Substitutions in a minibinder against a response regulator receiver protein

The target was a response regulator receiver protein from Ktedonobacteraceae.

Target sequence: MIALVQDNNDLAYVLEKFLEMEHIDATSFPSMLHFNLQRSQGYEMLVVSSDSIIKVGLPLEMLLGSPIPTIVTTAYDEVADWCSEHDISCLLLPFTLHRFLKFLHHNQVQALQA

Starting binder sequence: MRRLNEEEIDELIEDVKRIAREYAGAPDERKKELIRLLVFAVQKDDKDPEIIRRVAKVLGISEEELRRDLEERAKEYYENQ

Modelled complex:
């Protein structure tokens, strides 16, 4: 089960429908605050937009040391650079659904081998 | 914000075609909505003429109709920010 936390409702909807087409279980959360309340449910991966963290007043540093494999999506080069510096997987917009799926699969494999 | 290169545009068009095939039995409006959302979500404010031409061809609508729909969607998105 993948947790989706996206500030862009259009992207969230498209990603949900694409994952459904791939037969991948996913649950969307309105904000990072809502996801944190459900963190104990045992999600195998978090796909979170940087704005869904920043816009609710949370620091990106909360992602450091997270036990859940995490992919950040962002429109900001500065956020992508920050993620790279801290070894956090990041997809910089724009990206295709093919690239998203490939990236998702790669990161699930990498998390198991870490 | 970077622009999609030729390979990425080809990938995007294949995404659009895949959605169109998967939803072949669905009402045309639902299929068109998903395709428009995909293009808007991954293209952002860049209205690449090649993407517009190829997506409009997949949808069976004019390029001008597609541009108008995407502009309306972008306005709604920014108004709700």
């Amino acid at each position: 089960m993948i947790a989706l936390v996206q500030d862009n409702n259009d992207l969230a909807y498209v990603l949900e429908k694409f994952l459904e087409m791939e037969h991948i279980d996913a649950t969307s959360f309105p904000s990072m605050l809502h996801f944190n309340l459900q963190r104990s449910q045992g999600y195998e991966m978090l796909v979170v937009s940087s704005d869904s963290i920043i816009k609710v007043g949370l620091p990106l540093e909360m992602l450091l040391g997270s036990p859940i494999p995490t992919i950040v999506t962002t429109a900001y080069d500065e956020v992508a650079d920050w993620c790279s510096e801290h070894d956090i997987s990041c997809l910089l917009l724009p990206f295709t659904l093919h690239r998203f799926l490939k990236f998702l699969h790669h990161n699930q494999v990498q998390a198991l081998q870490a | 914000m970077r622009r999609l290169n030729e390979e990425e545009i080809d990938e995007l068009i294949e995404d659009v075609k895949r959605i169109a095939r998967e939803y072949a039995g669905a009402p045309d409006e639902r299929k068109k909505e998903l395709i428009r959302l995909l293009v808007f979500a991954v293209q952002k404010d860049d209205k690449d003429p090649e993407i517009i031409r190829r997506v409009a061809k997949v949808l069976g609508i004019s390029e001008e109709e597609l541009r108008r729909d995407l502009e309306e969607r972008a306005k709604e998105y920014y108004e709700n920010q």

All structures and binding changes described here were predicted by computation, and none was measured.

The first design introduced p.Arg2Asp + p.Glu11Leu + p.Asp15Met + p.Glu22Pro into the starting binder, which served as the template until bettered. The predicted effect was strongly negative, and no reliable complex emerged. Binder Glu11 had hydrogen-bonded to target Thr96, and binder Asp15 to the backbone of target Leu97 and His98. Nonpolar replacements would forfeit those bonds and proline could distort the first helix, but the causes could not be separated.

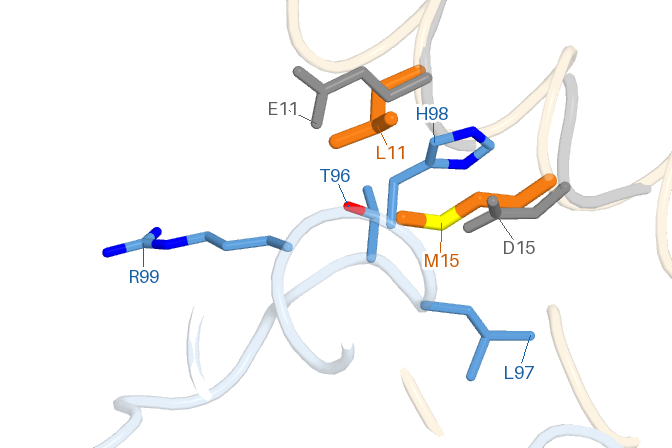
Substitutions p.Asp15Met + p.Glu11Leu are overlaid on the template pose, with old side chains gray, new ones orange and target Thr96, Leu97, His98 and Arg99 blue. Each close-up shows one of several predicted models, with close polar atoms joined by dashes; the text goes by what most predictions agree on, which may be fewer bonds.

For p.Arg2Leu + p.Tyr23Lys + p.Ala41Leu + p.Tyr77Asn, the predicted effect was strongly negative, with the binder's placement uncertain. The original residues had rested against target Pro94, Met21, Leu11 and Asn8, respectively. Leucine may have been too large for the alanine's space, although any of the four substitutions could have contributed.

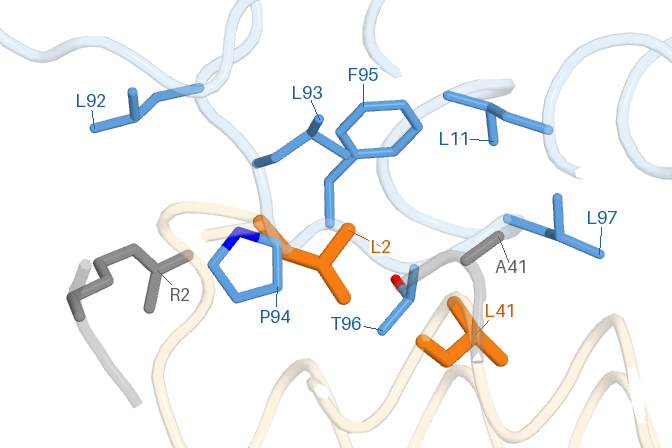
Substitutions p.Arg2Leu + p.Ala41Leu are overlaid on the template pose near target Leu11 and Pro94.

The combination p.Leu4Arg + p.Leu12Phe + p.Tyr23Leu + p.Tyr77His had a large negative predicted effect. It put a charge where leucine had met the nonpolar ring of target Pro94, and removed the tyrosines that had touched target Met21 and Asn8. Without a dependable model of the complex, the new contacts remained unknown.

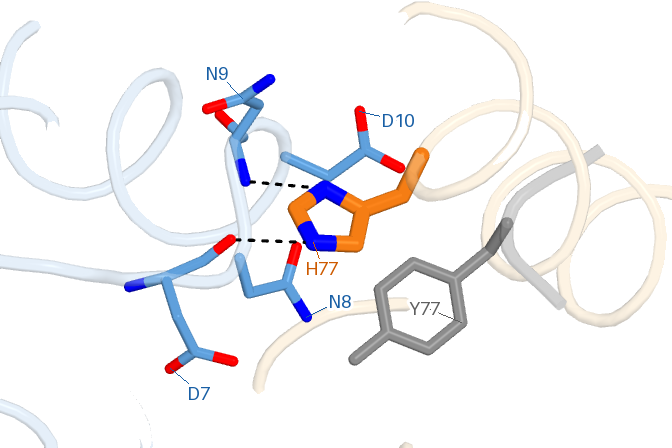
Substitution p.Tyr77His is shown with target Asp7, Asn8 and Asp10.

On its own, p.Arg2Val had a negative predicted effect. The arginine, despite lying near the like charge of target Arg99, had leaned on target Pro94 and hydrogen-bonded to its backbone. Valine only grazed the proline, suggesting that reach mattered in this loop. Elsewhere, binder Tyr23 lost target Met21, and new contacts from binder Lys44 to target Asp77 and Pro94 did not compensate.

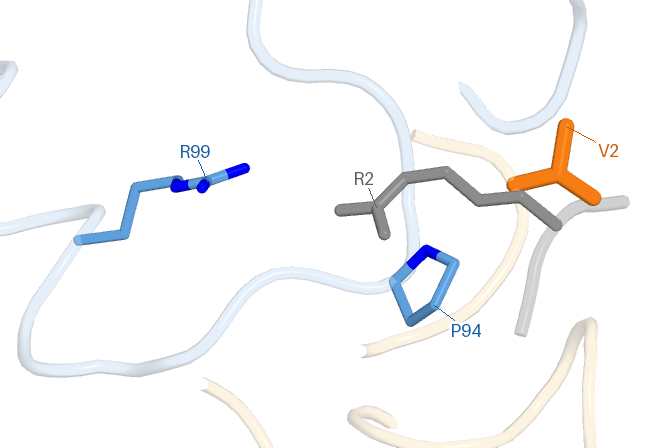
Substitution p.Arg2Val is shown with target Pro94 and Arg99.

With p.Glu14Asp + p.Arg18Pro + p.Leu38Asn + p.Arg73Trp, the prediction was strongly negative, and the binder could not be placed reliably. Binder Arg18 and Arg73 had formed salt bridges with target Glu22 and Asp10, while binder Leu38 had lain against target Val14 and Leu97. Lost charge pairs, proline within a helix and a polar amide on a hydrophobic patch were all plausible costs.

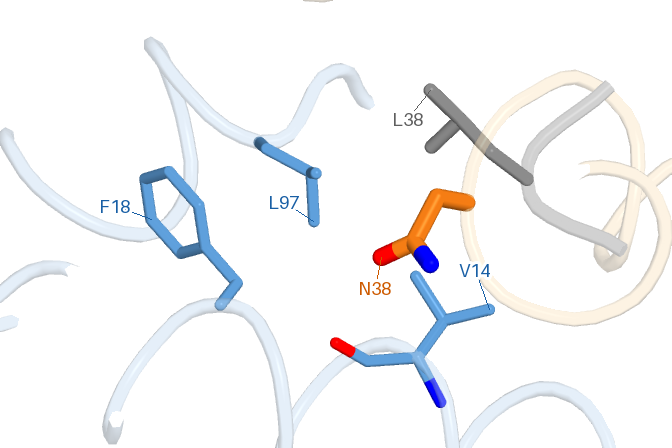
Substitution p.Leu38Asn is overlaid on the template pose near target Val14, Phe18 and Leu97.

The pair p.Arg18Tyr + p.Lys44Met had a positive predicted effect, and this design became the template. In the first helix, tyrosine kept the arginine's contact with target Met21, exchanged the salt bridge to target Glu22 for a hydrogen bond, and also reached target Phe18 and His98. Binder Met44 merely brushed target Asn8, and binder Arg2 lost its backbone hydrogen bond. The broad aromatic ring was the likelier source of the gain, though it was not introduced alone.

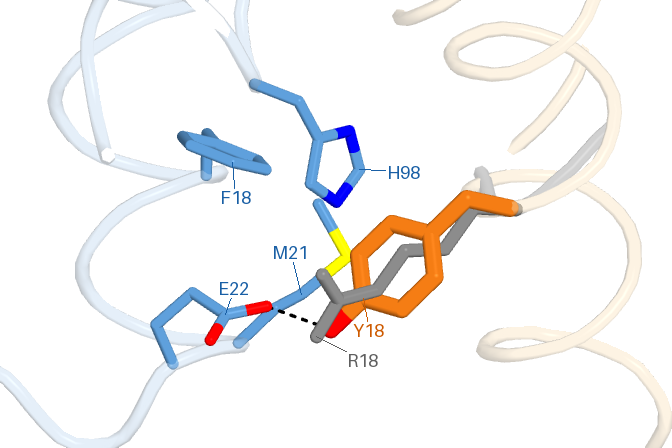
Substitution p.Arg18Tyr is shown with target Phe18, Met21, Glu22 and His98.

The single substitution p.Leu38Phe was negative in its predicted effect. Both side chains met target Val14 and Leu97 from the second helix. Meanwhile, binder Arg2 regained its hydrogen bond and binder Glu22 drew away from target Met21. The rigid ring perhaps fitted less well, but the contacts gave no clear explanation.

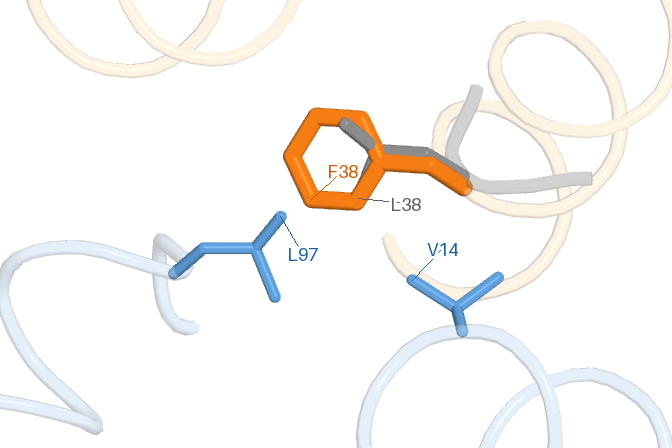
Substitution p.Leu38Phe is shown with target Val14 and Leu97.

For p.Glu11Lys, the predicted effect was strongly negative, leaving no trustworthy bound arrangement. In the template, this glutamate had hydrogen-bonded to target Thr96 and formed a salt bridge with target Arg99. Reversing its charge probably turned attraction into repulsion.

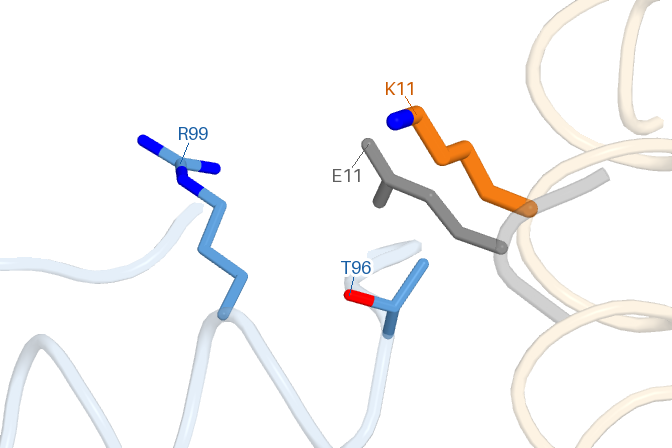
Substitution p.Glu11Lys is shown with target Thr96 and Arg99.

The substitution p.Leu37Ala gave a positive predicted effect and was carried into the template. Leucine in the second helix had contacted target Asp10 and Tyr13, whereas alanine touched only the aspartate. New hydrogen bonds joined binder Tyr77 to target Asp7 and binder Gln81 to target Lys55. Removing bulk may have let the binder's C-terminal end settle closer.

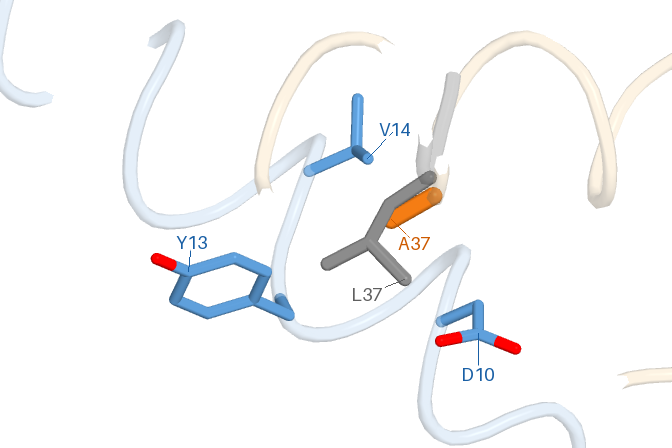
Substitution p.Leu37Ala is shown with target Asp10, Tyr13 and Val14.

Together, p.Glu22Lys + p.Leu38Phe produced a negative predicted effect. Lysine made fuller contact with target Met21 than glutamate had, but binder Tyr18 lost that same partner. Phenylalanine again met target Val14 and Leu97, and its earlier result alone made it the likelier cause.

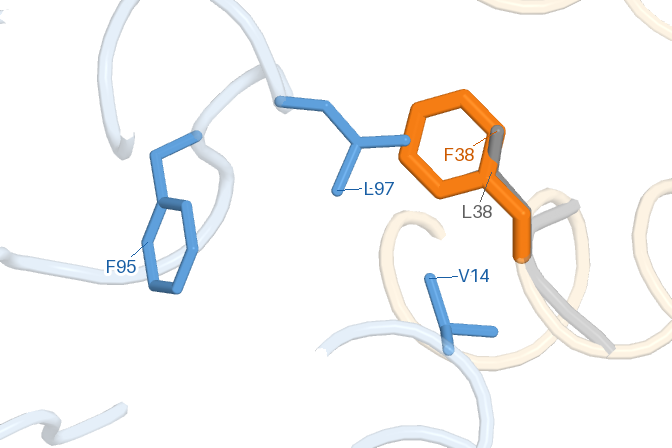
Substitution p.Leu38Phe is shown with target Val14, Phe95 and Leu97.

The design bearing p.Leu34Phe + p.Ala37Glu + p.Leu38Phe + p.Ala41Val drew a strongly negative prediction. All four substitutions enlarged side chains on the second helix. Binder Phe34 traded target Tyr13 for Met21, binder Val41 added target Asp10 and Val14, and binder Glu37 brought a like charge near target Asp10. The hydrogen bonds to target Asp7 and Lys55 disappeared. Repulsion and crowding plausibly outweighed the added contacts.

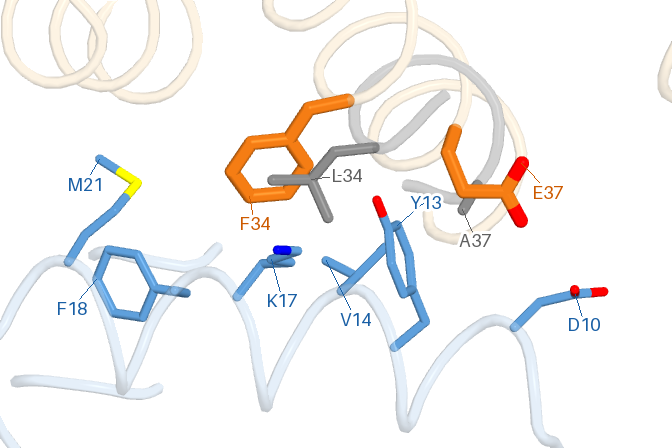
Substitutions p.Leu34Phe + p.Ala37Glu are shown with target Asp10, Tyr13, Val14, Lys17 and Met21.

With p.Tyr18Met + p.Tyr77His, the predicted effect was negative. Methionine retained target Phe18 and Met21 but lost target His98 and the hydrogen bond to target Glu22. Histidine retained target Asn8 but lost the hydrogen bond to target Asp7. Either tyrosine, or both, may have been useful for combining a packing surface with a hydroxyl group.

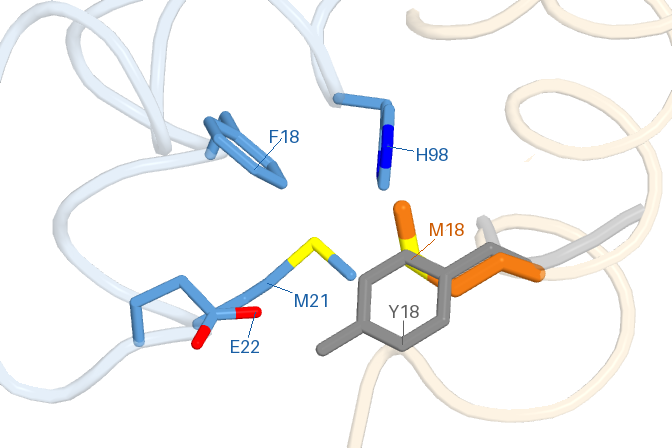
Substitution p.Tyr18Met is shown with target Phe18, Met21, Glu22 and His98.

For p.Leu4Met + p.Glu22Lys + p.Glu33Asp + p.Val42Met, the predicted effect was positive, and all four entered the template. Binder Val42 had scarcely reached target Pro94 and Phe95, whereas the longer, flexible methionine lay against both and against target Leu93. Binder Met4 kept target Pro94, binder Lys22 engaged target Met21, and binder Asp33 stayed marginal to target Tyr13. Binder Asp15 and Ala37 also picked up target Thr96 and Tyr13, respectively. Better coverage of the target's hydrophobic loop was a reasonable explanation, although no substitution was isolated.

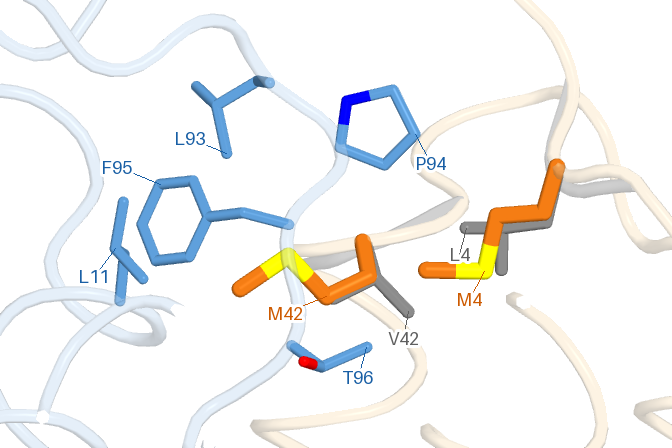
Substitutions p.Val42Met + p.Leu4Met are shown with target Leu93, Pro94 and Phe95.

The substitution p.Asp15His had a large negative predicted effect. Histidine touched target Thr96, Leu97 and His98 and hydrogen-bonded to the last of these, but gave up the aspartate's bond to the backbone of target Leu97. The salt bridge between binder Glu8 and target Arg99 also vanished. The new interactions were apparently a poor exchange.

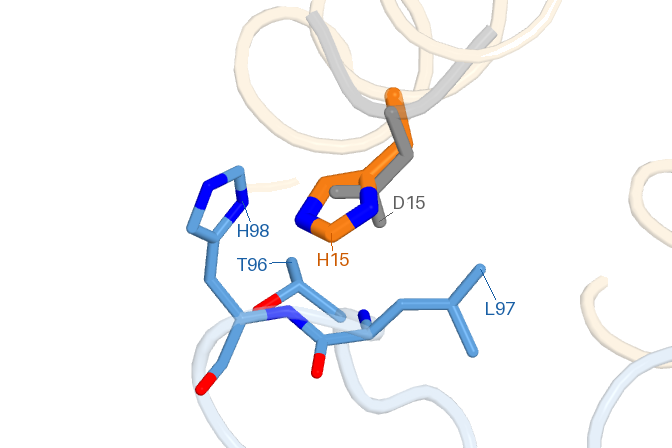
Substitution p.Asp15His is shown with target Thr96, Leu97 and His98.

At the same position, p.Asp15Asn gave a strongly negative prediction. Asparagine kept the hydrogen bond to the backbone of target Leu97 and lost only the contact with target Thr96, a small change for so large an effect. Taken with the histidine result, this suggested a need for the negative charge, which suits the exposed backbone amides at the start of a target helix.

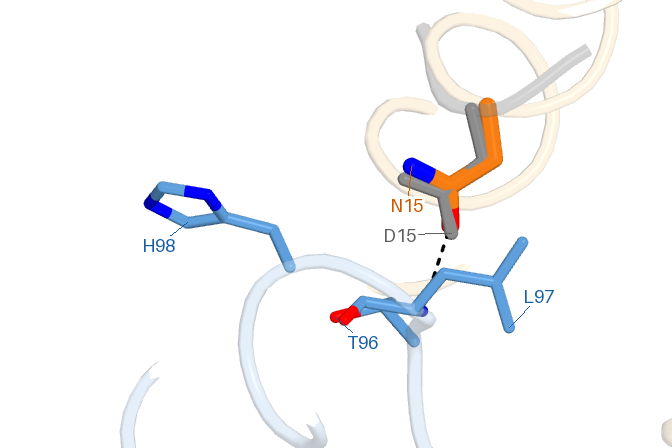
Substitution p.Asp15Asn is shown with target Thr96, Leu97 and His98.

For p.Lys22Arg, the predicted effect was about neutral, and the template kept its lysine. Both residues rested on target Met21, presumably because each offered a long aliphatic stem.

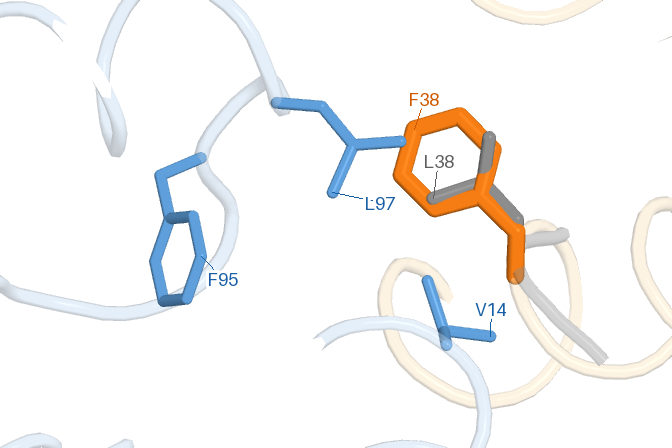

Substitution p.Leu38Phe is shown with target Val14, Phe95 and Leu97.The design p.Lys31Ile + p.Leu38Phe, made on the same template just before the arginine design, had a negative predicted effect. Neither residue at binder position 31 made lasting contact with the target. Phenylalanine kept target Val14 and Leu97, but binder Asp15 lost its contact with target Thr96, possibly through a small shift in seating.

The neutral prediction for p.Lys22Arg, by comparison, came with no gain or loss of contacts elsewhere, suggesting that either basic side chain could serve there.

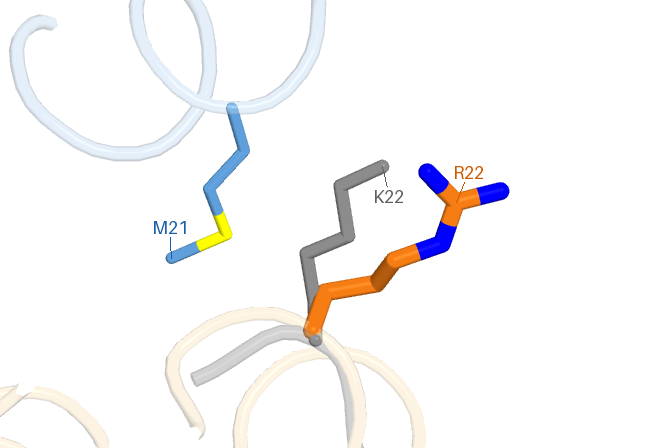
Substitution p.Lys22Arg is shown with target Met21.

With p.Leu38Phe + p.Val58Ile, the predicted effect was roughly neutral, and the template stood. Phenylalanine again met target Val14 and Leu97, and binder Asp15 again lost target Thr96. Binder position 58, in the third helix, had no stable target contact before or after. Isoleucine may have helped accommodate the ring from within the binder, but the interface contacts did not explain the result.

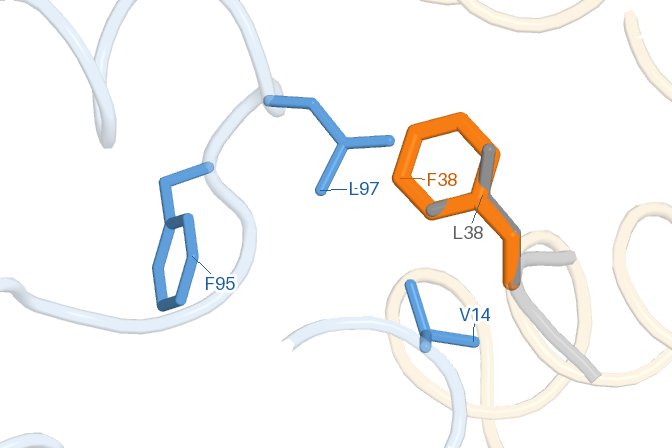
Substitution p.Leu38Phe is shown beside target Val14, Phe95 and Leu97.

The best design overall carried p.Leu4Met + p.Arg18Tyr + p.Glu22Lys + p.Glu33Asp + p.Leu37Ala + p.Val42Met + p.Lys44Met. Relative to the starting binder, the predicted effect was strongly positive, and the interface was modelled with confidence.

Final binder sequence: MRRMNEEEIDELIEDVKYIARKYAGAPDERKKDLIRALVFAMQMDDKDPEIIRRVAKVLGISEEELRRDLEERAKEYYENQ

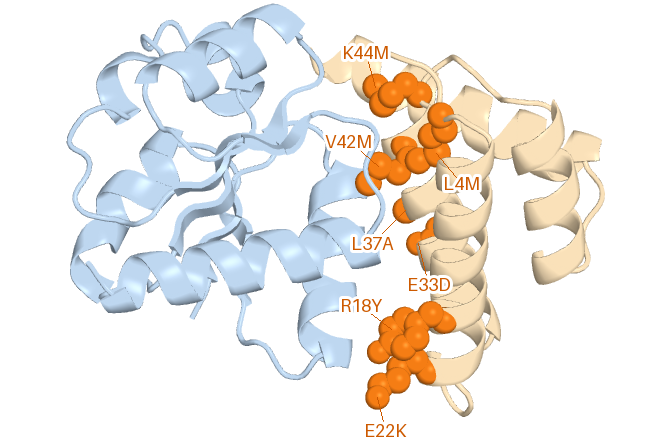
The whole final complex is shown with the target pale blue, the binder pale orange and side chains that differ from the start as orange spheres.

The predictions favored a binder with two acidic residues on its first helix: Glu11 facing target Thr96 and Arg99, and Asp15 against the backbone of target Leu97. They preferred arginine to valine at binder position 2, beside target Pro94. On the second helix, they favored a small residue at position 37, next to target Asp10, and leucine at position 38, against target Val14 and Leu97. With support only from combined substitutions, they also favored binder tyrosines at 18 and 77 that could hydrogen-bond to target Glu22 and Asp7, alanine at 41 against target Leu11, and methionine at 42 reaching target Leu93, Pro94 and Phe95. They weighed against reversing the charge at binder position 11, removing it at 15 and, in most settings, placing phenylalanine at 38. Less directly, they disfavored proline in the first helix, an acidic residue beside target Asp10, and simultaneous enlargement of binder positions 34, 37, 38 and 41.